The target is 50S ribosomal protein L34e from a Syntrophomonadaceae bacterium, or possibly one domain of it: MKPKKKVSPKRNEIIRRMGNAIREGNAMLDRYAVRLKEGTRCGVCSREGRTMVRLAYNDGQEAYLGKTCARYVLDYANSDAIS

The starting design is a 72-residue minibinder: NPVSDKELKRLIIAAFFKRLLRVVRRHGGDLDAAMRAISSRLMGRPRGIMSDKGWKAFIARARREAEKIAAQ

This is the structural model for those sequences.
């Protein structure tokens, strides 16, 4: 049996929005293992981190994601169940 | 389980590949037209994740899939 924590409804909404932006070609995870200054927080879960994945939007906005949250966003973006 | 950099990179590339193929399908299997349609912002960015060899392999794979779509 694998222990799992459910992702909160608010986090799920953020994941969906980011994943849809990737699917639609409006955003891209274009850097991984970006070293950041202290106080940078994940755009999904708000945990602080110094090494994150950058989500870049076509309009120049950026968000930073911890690796686990980036995985959730990518799992959504890569799924076939979204139409 | 911790997410490895390798697995995360693979998922990033997969997401871009799926987006590219959706555009290829809209263009009847014409990969060159699809790449022009999404070209400047997104195509340049995936090259920052892949080596030159990796990029060539990615494009070769995309061309094979585009040919299958064109044959449908």
């Amino acid at each position: 049996m694998k222990p799992k924590k459910k992702v909160s409804p608010k986090r799920n909404e953020i994941i969906r929005r980011m994943g849809n932006a990737i699917r639609e070609g409006n955003a891209m995870l274009d850097r991984y293992a970006v070293r950041l200054k202290e106080g940078t927080r994940c755009g999904v879960c708000s945990r602080e981190g110094r090494t994150m994945v950058r989500l870049a939007y076509n309009d120049g906005q950026e968000a930073y994601l911890g690796k686990t949250c980036a995985r959730y966003v990518l799992d959504y973006a890569n799924s076939d169940a979204i139409s | 389980n911790p997410v490895s950099d390798k697995e995360l990179k693979r998922l990033i590339i997969a997401a871009f590949f799926k987006r590219l193929l959706r555009v290829v399908r809209r263009h009847g299997g014409d990969l060159d037209a699809a790449m022009r349609a999404i070209s400047s912002r997104l195509m340049g960015r995936p090259r920052g994740i892949m080596s030159d060899k990796g990029w060539k392999a990615f494009i070769a794979r995309a061309r094979r899939e585009a040919e299958k779509i064109a044959a449908q």

Every structure and every effect on binding described here is computed, not measured.

The site spans helices and strands of the target. Binder helix 1 lays L8, L11 and I12 along the target helix running from K67 to N78, while binder D5 forms a salt bridge with target K67 and leans on target Y32. Binder helix 3 covers a strand bearing target M28 and D30. Each mutant is made from, and compared with, the best design so far, called the parent.

## Mutant 1: L11F

L11F underperforms badly in silico. Like leucine, the phenylalanine rests on target R71 and L74 and keeps a backbone hydrogen bond to target N78. Over in helix 3, binder R41 loses its bond to the backbone of target Y57. The larger ring may disturb how the binder sits, but the local contacts do not explain so large a loss.

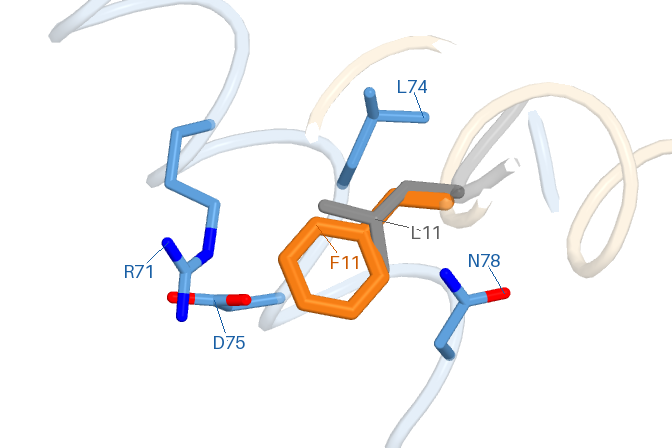
L11F beside target R71, L74 and N78, with the old side chain gray, the new one orange and target residues blue. The close-ups each come from a single predicted structure, whose polar contacts are dashed; the discussion ignores those that don't recur across predictions.

## Mutant 2: R19Y

With R19Y, predicted affinity rises. Arginine touches target G25, whereas tyrosine covers target E24 as well, and binder D5 gains a backbone hydrogen bond to target Y32. A flat ring probably suits the surface beside a glycine better than a flexible, charged chain does. This mutant becomes the parent.

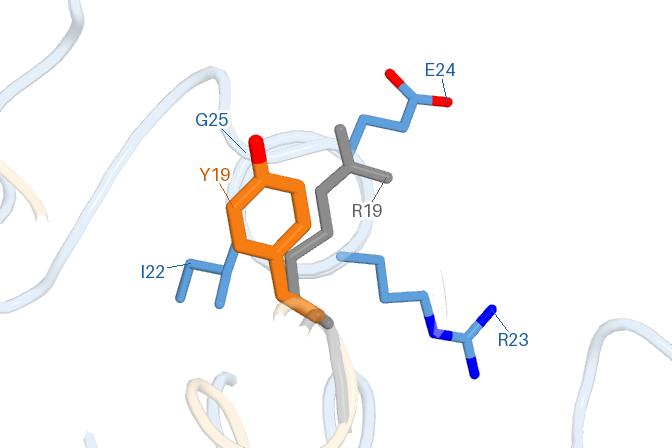
R19Y with target I22, R23, E24 and G25.

## Mutant 3: D5W/E7Y/L11F

The predicted effect of D5W/E7Y/L11F is negative. Tryptophan spreads onto target A33, T51, M52 and V53, but gives up the aspartate's salt bridge to target K67 and hydrogen bonds to target Y32. Binder Y7 finds no lasting partner, and F11 repeats leucine's contacts. Since L11F is unfavorable alone, the lost polar bonds need not be the cause.

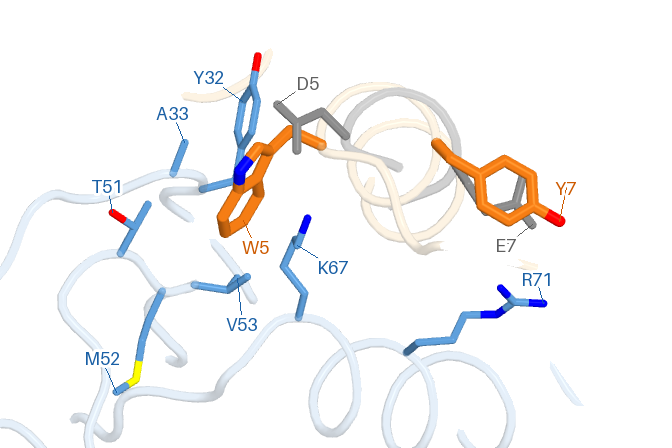
D5W and E7Y with target Y32, V53, K67 and R71.

## Mutant 4: I49L

I49L leaves predicted affinity about the same. Isoleucine has no persistent contact in this parent, and leucine reaches target Y32, but binder L8 loses its packing on that tyrosine and D5 its backbone bond to it. Gain and loss may cancel, and the parent keeps I49.

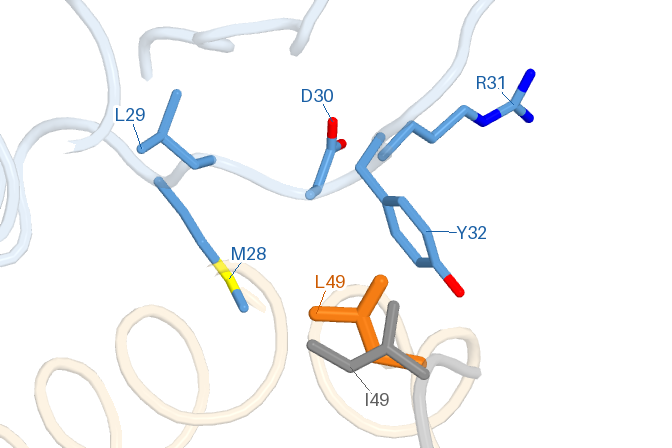
I49L beside target M28 through Y32.

## Mutant 5: A14E/L42Q

A14E/L42Q outperforms the parent in silico. Glutamate lies against target N78, which alanine only grazes, while position 42 leaves target M28 for a glancing contact with target N58. Binder R41 now hydrogen-bonds to target G25 and N26, although binder K18 loses its salt bridge to target D80 and binder R45 leaves the strand. Helix 3 may be better seated, but neither change can be credited alone. Both are carried forward.

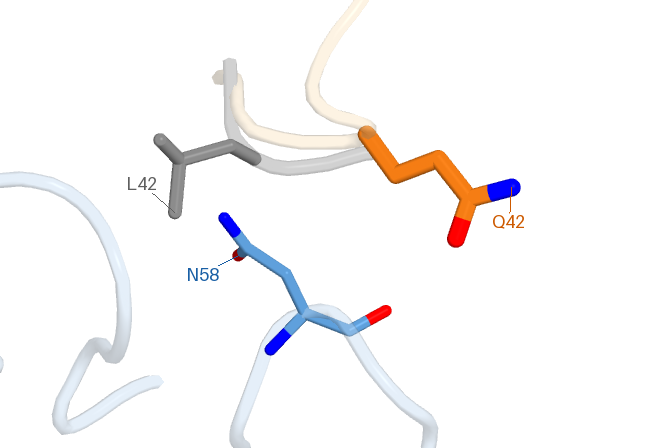
L42Q near target N58, with the old binder laid onto the new pose.

## Mutant 6: K18A/G44F

For K18A/G44F, predicted affinity falls. Alanine cannot supply the lysine's hydrogen bond to the backbone of target N78, and phenylalanine, like the glycine, merely brushes target M28. Binder P46 also parts from target D30. Either the missing bond or the unused bulk could be responsible.

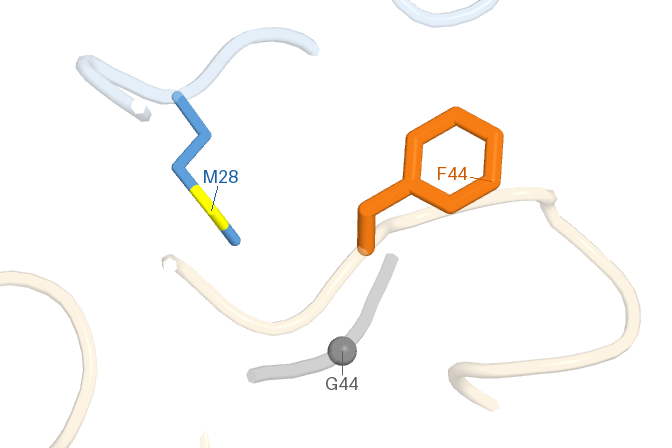
G44F beside target M28.

## Mutant 7: R45S

R45S has a negative predicted effect. The arginine holds no steady contact in this parent, and serine only skims target M28 and D30. The cost seems to be indirect: binder P46 and I49 both come away from target D30, and I49 from target Y32 too.

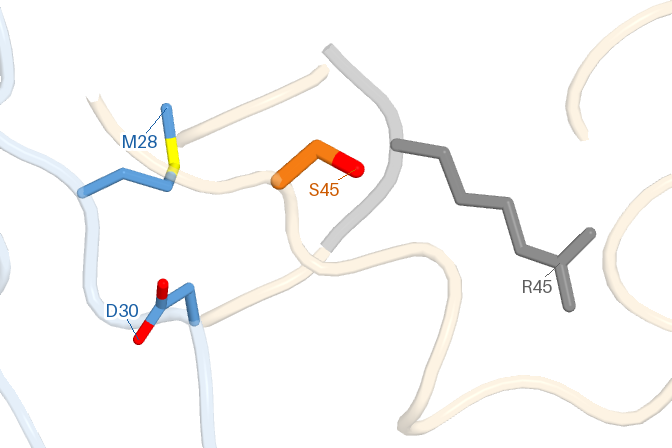
R45S with target M28 and D30.

## Mutant 8: K18L/R41Y/G48N

K18L/R41Y/G48N underperforms in silico. Leucine touches target N78 without the lysine's hydrogen bond, tyrosine keeps none of the arginine's bonds to target G25, N26 and N58, and asparagine loses the glycine's main-chain bond with target D30. Each change removes hydrogen bonding, so any of them could contribute.

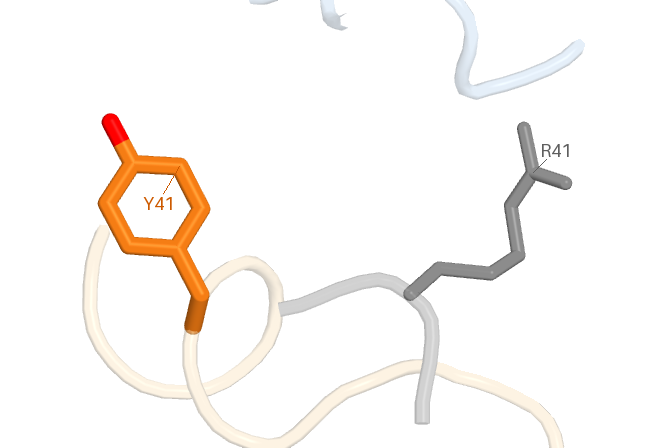
R41Y, with the old binder laid onto the new pose and no target residue near enough to draw.

## Mutant 9: L8A/K18A/G48N

With L8A/K18A/G48N, predicted affinity falls sharply. Binder L8 nestles among target Y32, K67, A70, R71 and L74, a surface that alanine can hardly reach. The hydrogen bonds from binder positions 18 and 48 disappear too, and the pose shifts. K18A and G48N each occur in milder losses, which suggests, without isolating it, that removing the leucine matters greatly.

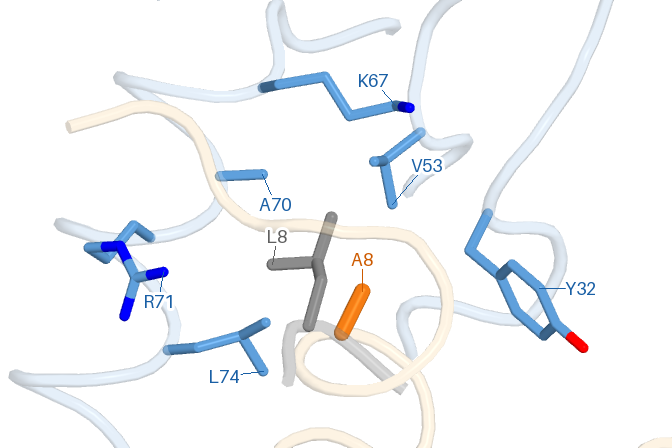
L8A among target Y32, K67, A70, R71 and L74.

## Mutant 10: D5M/E14T/F16L

The predicted effect of D5M/E14T/F16L is negative. Methionine lies against target Y32 and K67 but cannot pair with the lysine's charge. Threonine preserves the contact with target N78, while leucine loses most of the phenylalanine's hold on target M28. The salt bridge and the ring are both plausible causes.

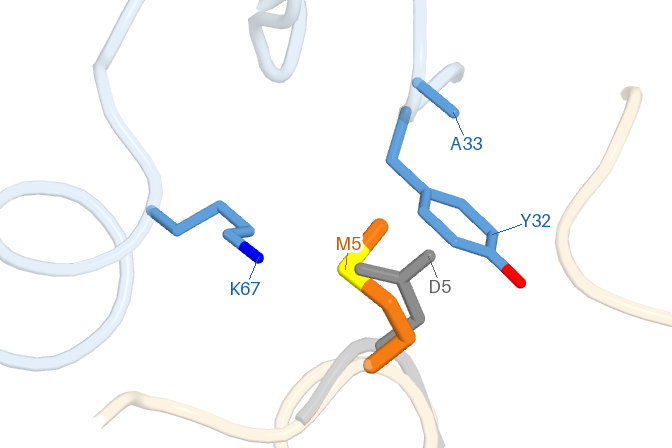
D5M with target Y32, A33 and K67.

## Mutant 11: V3I/I12T/K56D

With V3I/I12T/K56D, predicted affinity rises. Isoleucine keeps valine's contacts, adding target T68 and a backbone hydrogen bond to target K67. At position 12, threonine exchanges target L74 for M28, stays on target L29 and hydrogen-bonds to target Y32. Binder position 56 remains off the interface.

In helix 3, binder R45 gains a bond to the backbone of target A56 as binder R41 releases target G25 and N26. The new contacts at positions 3 and 12 are a likely source of the gain, though their shares are unknown. All three changes enter the parent.

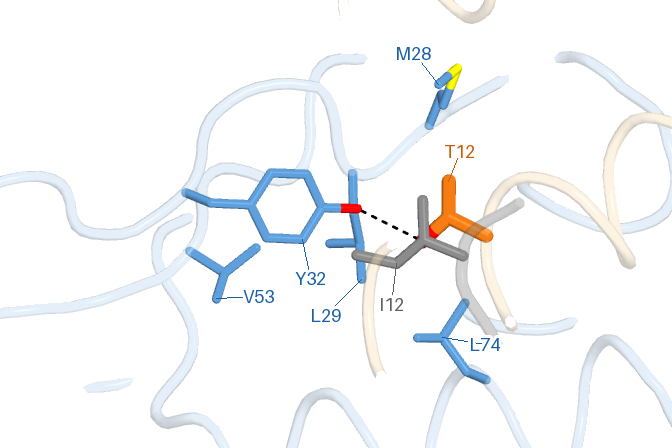
I12T with target M28, L29, Y32 and L74.

## Mutant 12: K9Y

K9Y underperforms in silico. Lysine lies against target Y32, whereas the new ring scarcely meets it. Binder I49 also loses that tyrosine, and binder R45 trades target A56 for M28 and D30. A slender side chain may fit here more easily than an aromatic one.

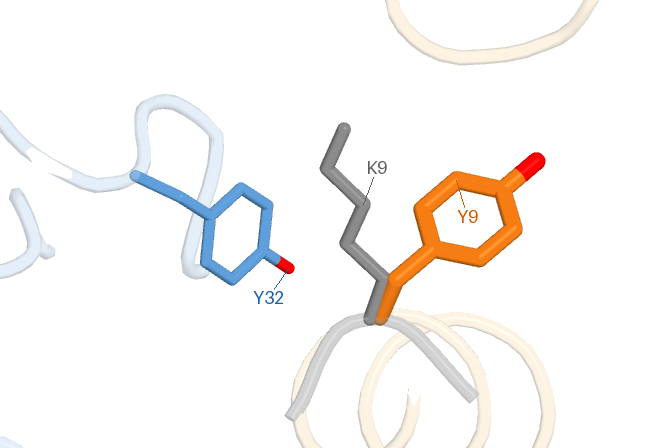
K9Y beside target Y32.

## Mutant 13: L11W/E14Y

L11W/E14Y has a negative predicted effect. Tryptophan retains target L74 but loses target R71, and binder I3 slips off target T68. Tyrosine makes fuller contact with target N78 than glutamate does. Together with L11F, this suggests that position 11 accommodates rings poorly, although E14Y may share the blame.

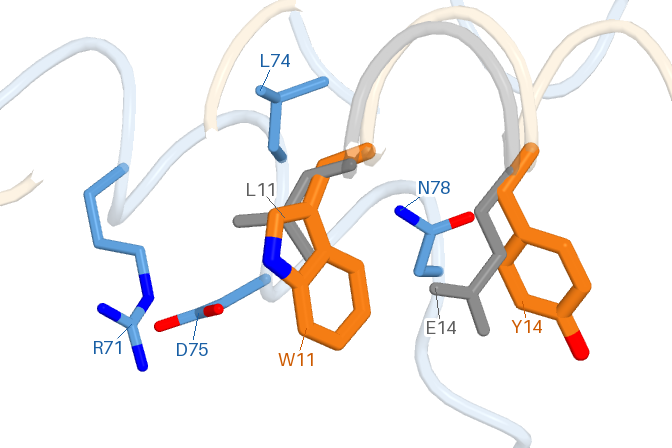
L11W and E14Y with target R71, L74, D75 and N78.

## Mutant 14: K9S/K18R

For K9S/K18R, predicted affinity falls. Serine still touches target Y32, and arginine keeps the bond to target N78 while adding packing, so the changed residues offer little explanation. The cost may lie nearby, where binder L8 loses target R71 and L74, and binder I3 loses target T68.

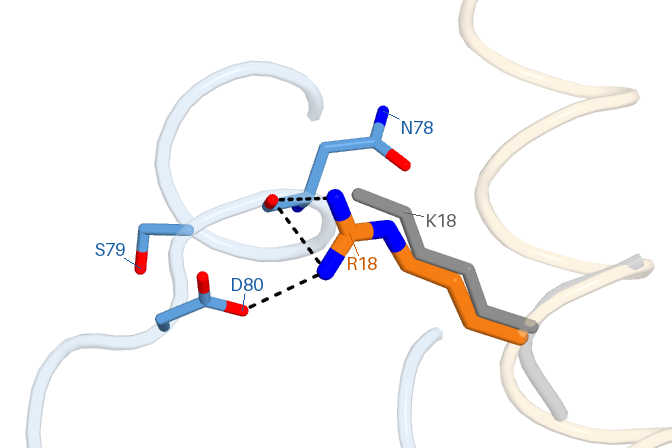
K18R with target N78, S79 and D80.

## Mutant 15: I3Y

I3Y is roughly neutral in silico. Tyrosine covers target K67, T68 and R71 as isoleucine does, but lacks the backbone bond to K67. New polar contacts from binder P2 and E7 to target R71 may compensate. The parent retains I3.

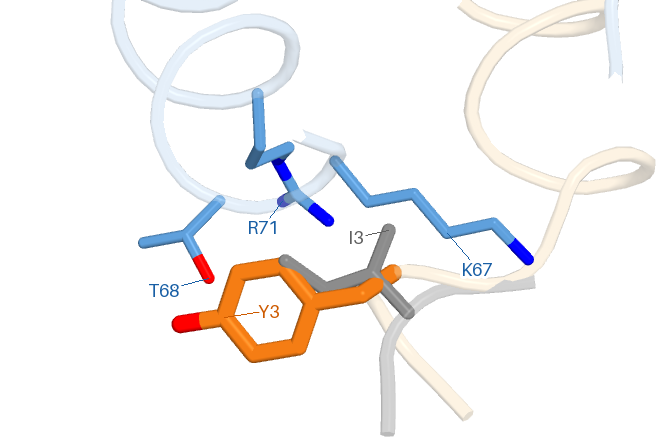
I3Y with target K67, T68 and R71.

## Mutant 16: D5I/Y19Q/R45V

D5I/Y19Q/R45V underperforms the parent in silico. Isoleucine forfeits the salt bridge to target K67, glutamine reaches target G25 but not E24, and valine settles on target M28 and D30 without the arginine's bonds to target A56 and Y57. Binder T12 also loses its packing on the strand. These losses echo earlier mutants but cannot be separated here.

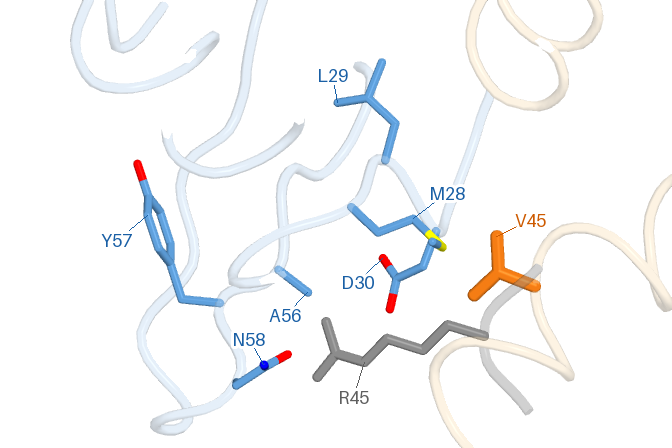
R45V with target M28, D30, A56 and Y57.

## What the target wants

The best design is mutant 11, which carries V3I/I12T/A14E/R19Y/L42Q/K56D. It far outperforms the starting design in silico, and its interface is predicted with confidence.

Its sequence is: NPISDKELKRLTIEAFFKYLLRVVRRHGGDLDAAMRAISSRQMGRPRGIMSDKGWDAFIARARREAEKIAAQ

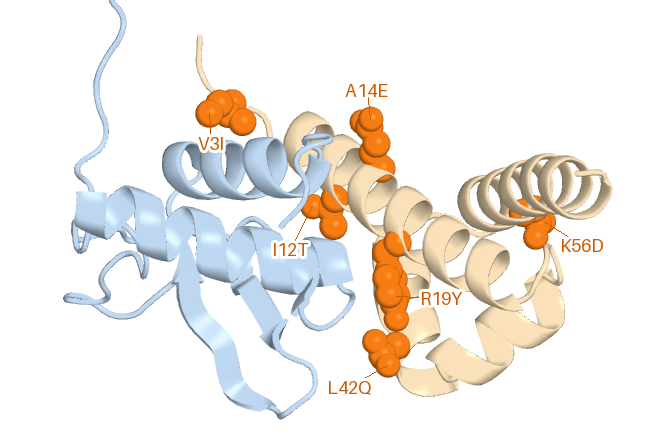
The final complex, with the target pale blue, the binder pale orange and side chains that differ from the start as orange spheres.

The predictions favor an aliphatic core, with binder L8 and L11 against the target helix around R71 and L74. Beside it, binder position 3 takes isoleucine or tyrosine about equally well. Target Y32 is surrounded by binder D5, L8, K9, T12 and I49, with threonine supplying a hydrogen bond and leucine an acceptable substitute at 49. Tyrosine at binder position 19, over target E24 and G25, is the only gain shown by a single change.

Around this core, the favored design keeps polar anchors: binder D5 paired with target K67, and binder K18, R41 and R45 donating hydrogen bonds to the target backbone. Of these, only R45 is tested alone, so the case for the others is less direct.

The predictions argue against rings at binder positions 9 and 11, a short side chain at 45 and, more tentatively, trimming L8, replacing G48 or exchanging D5 for a hydrophobic residue. Touching more of the target is not enough: a larger side chain often wins a contact of its own while others are lost elsewhere along the interface.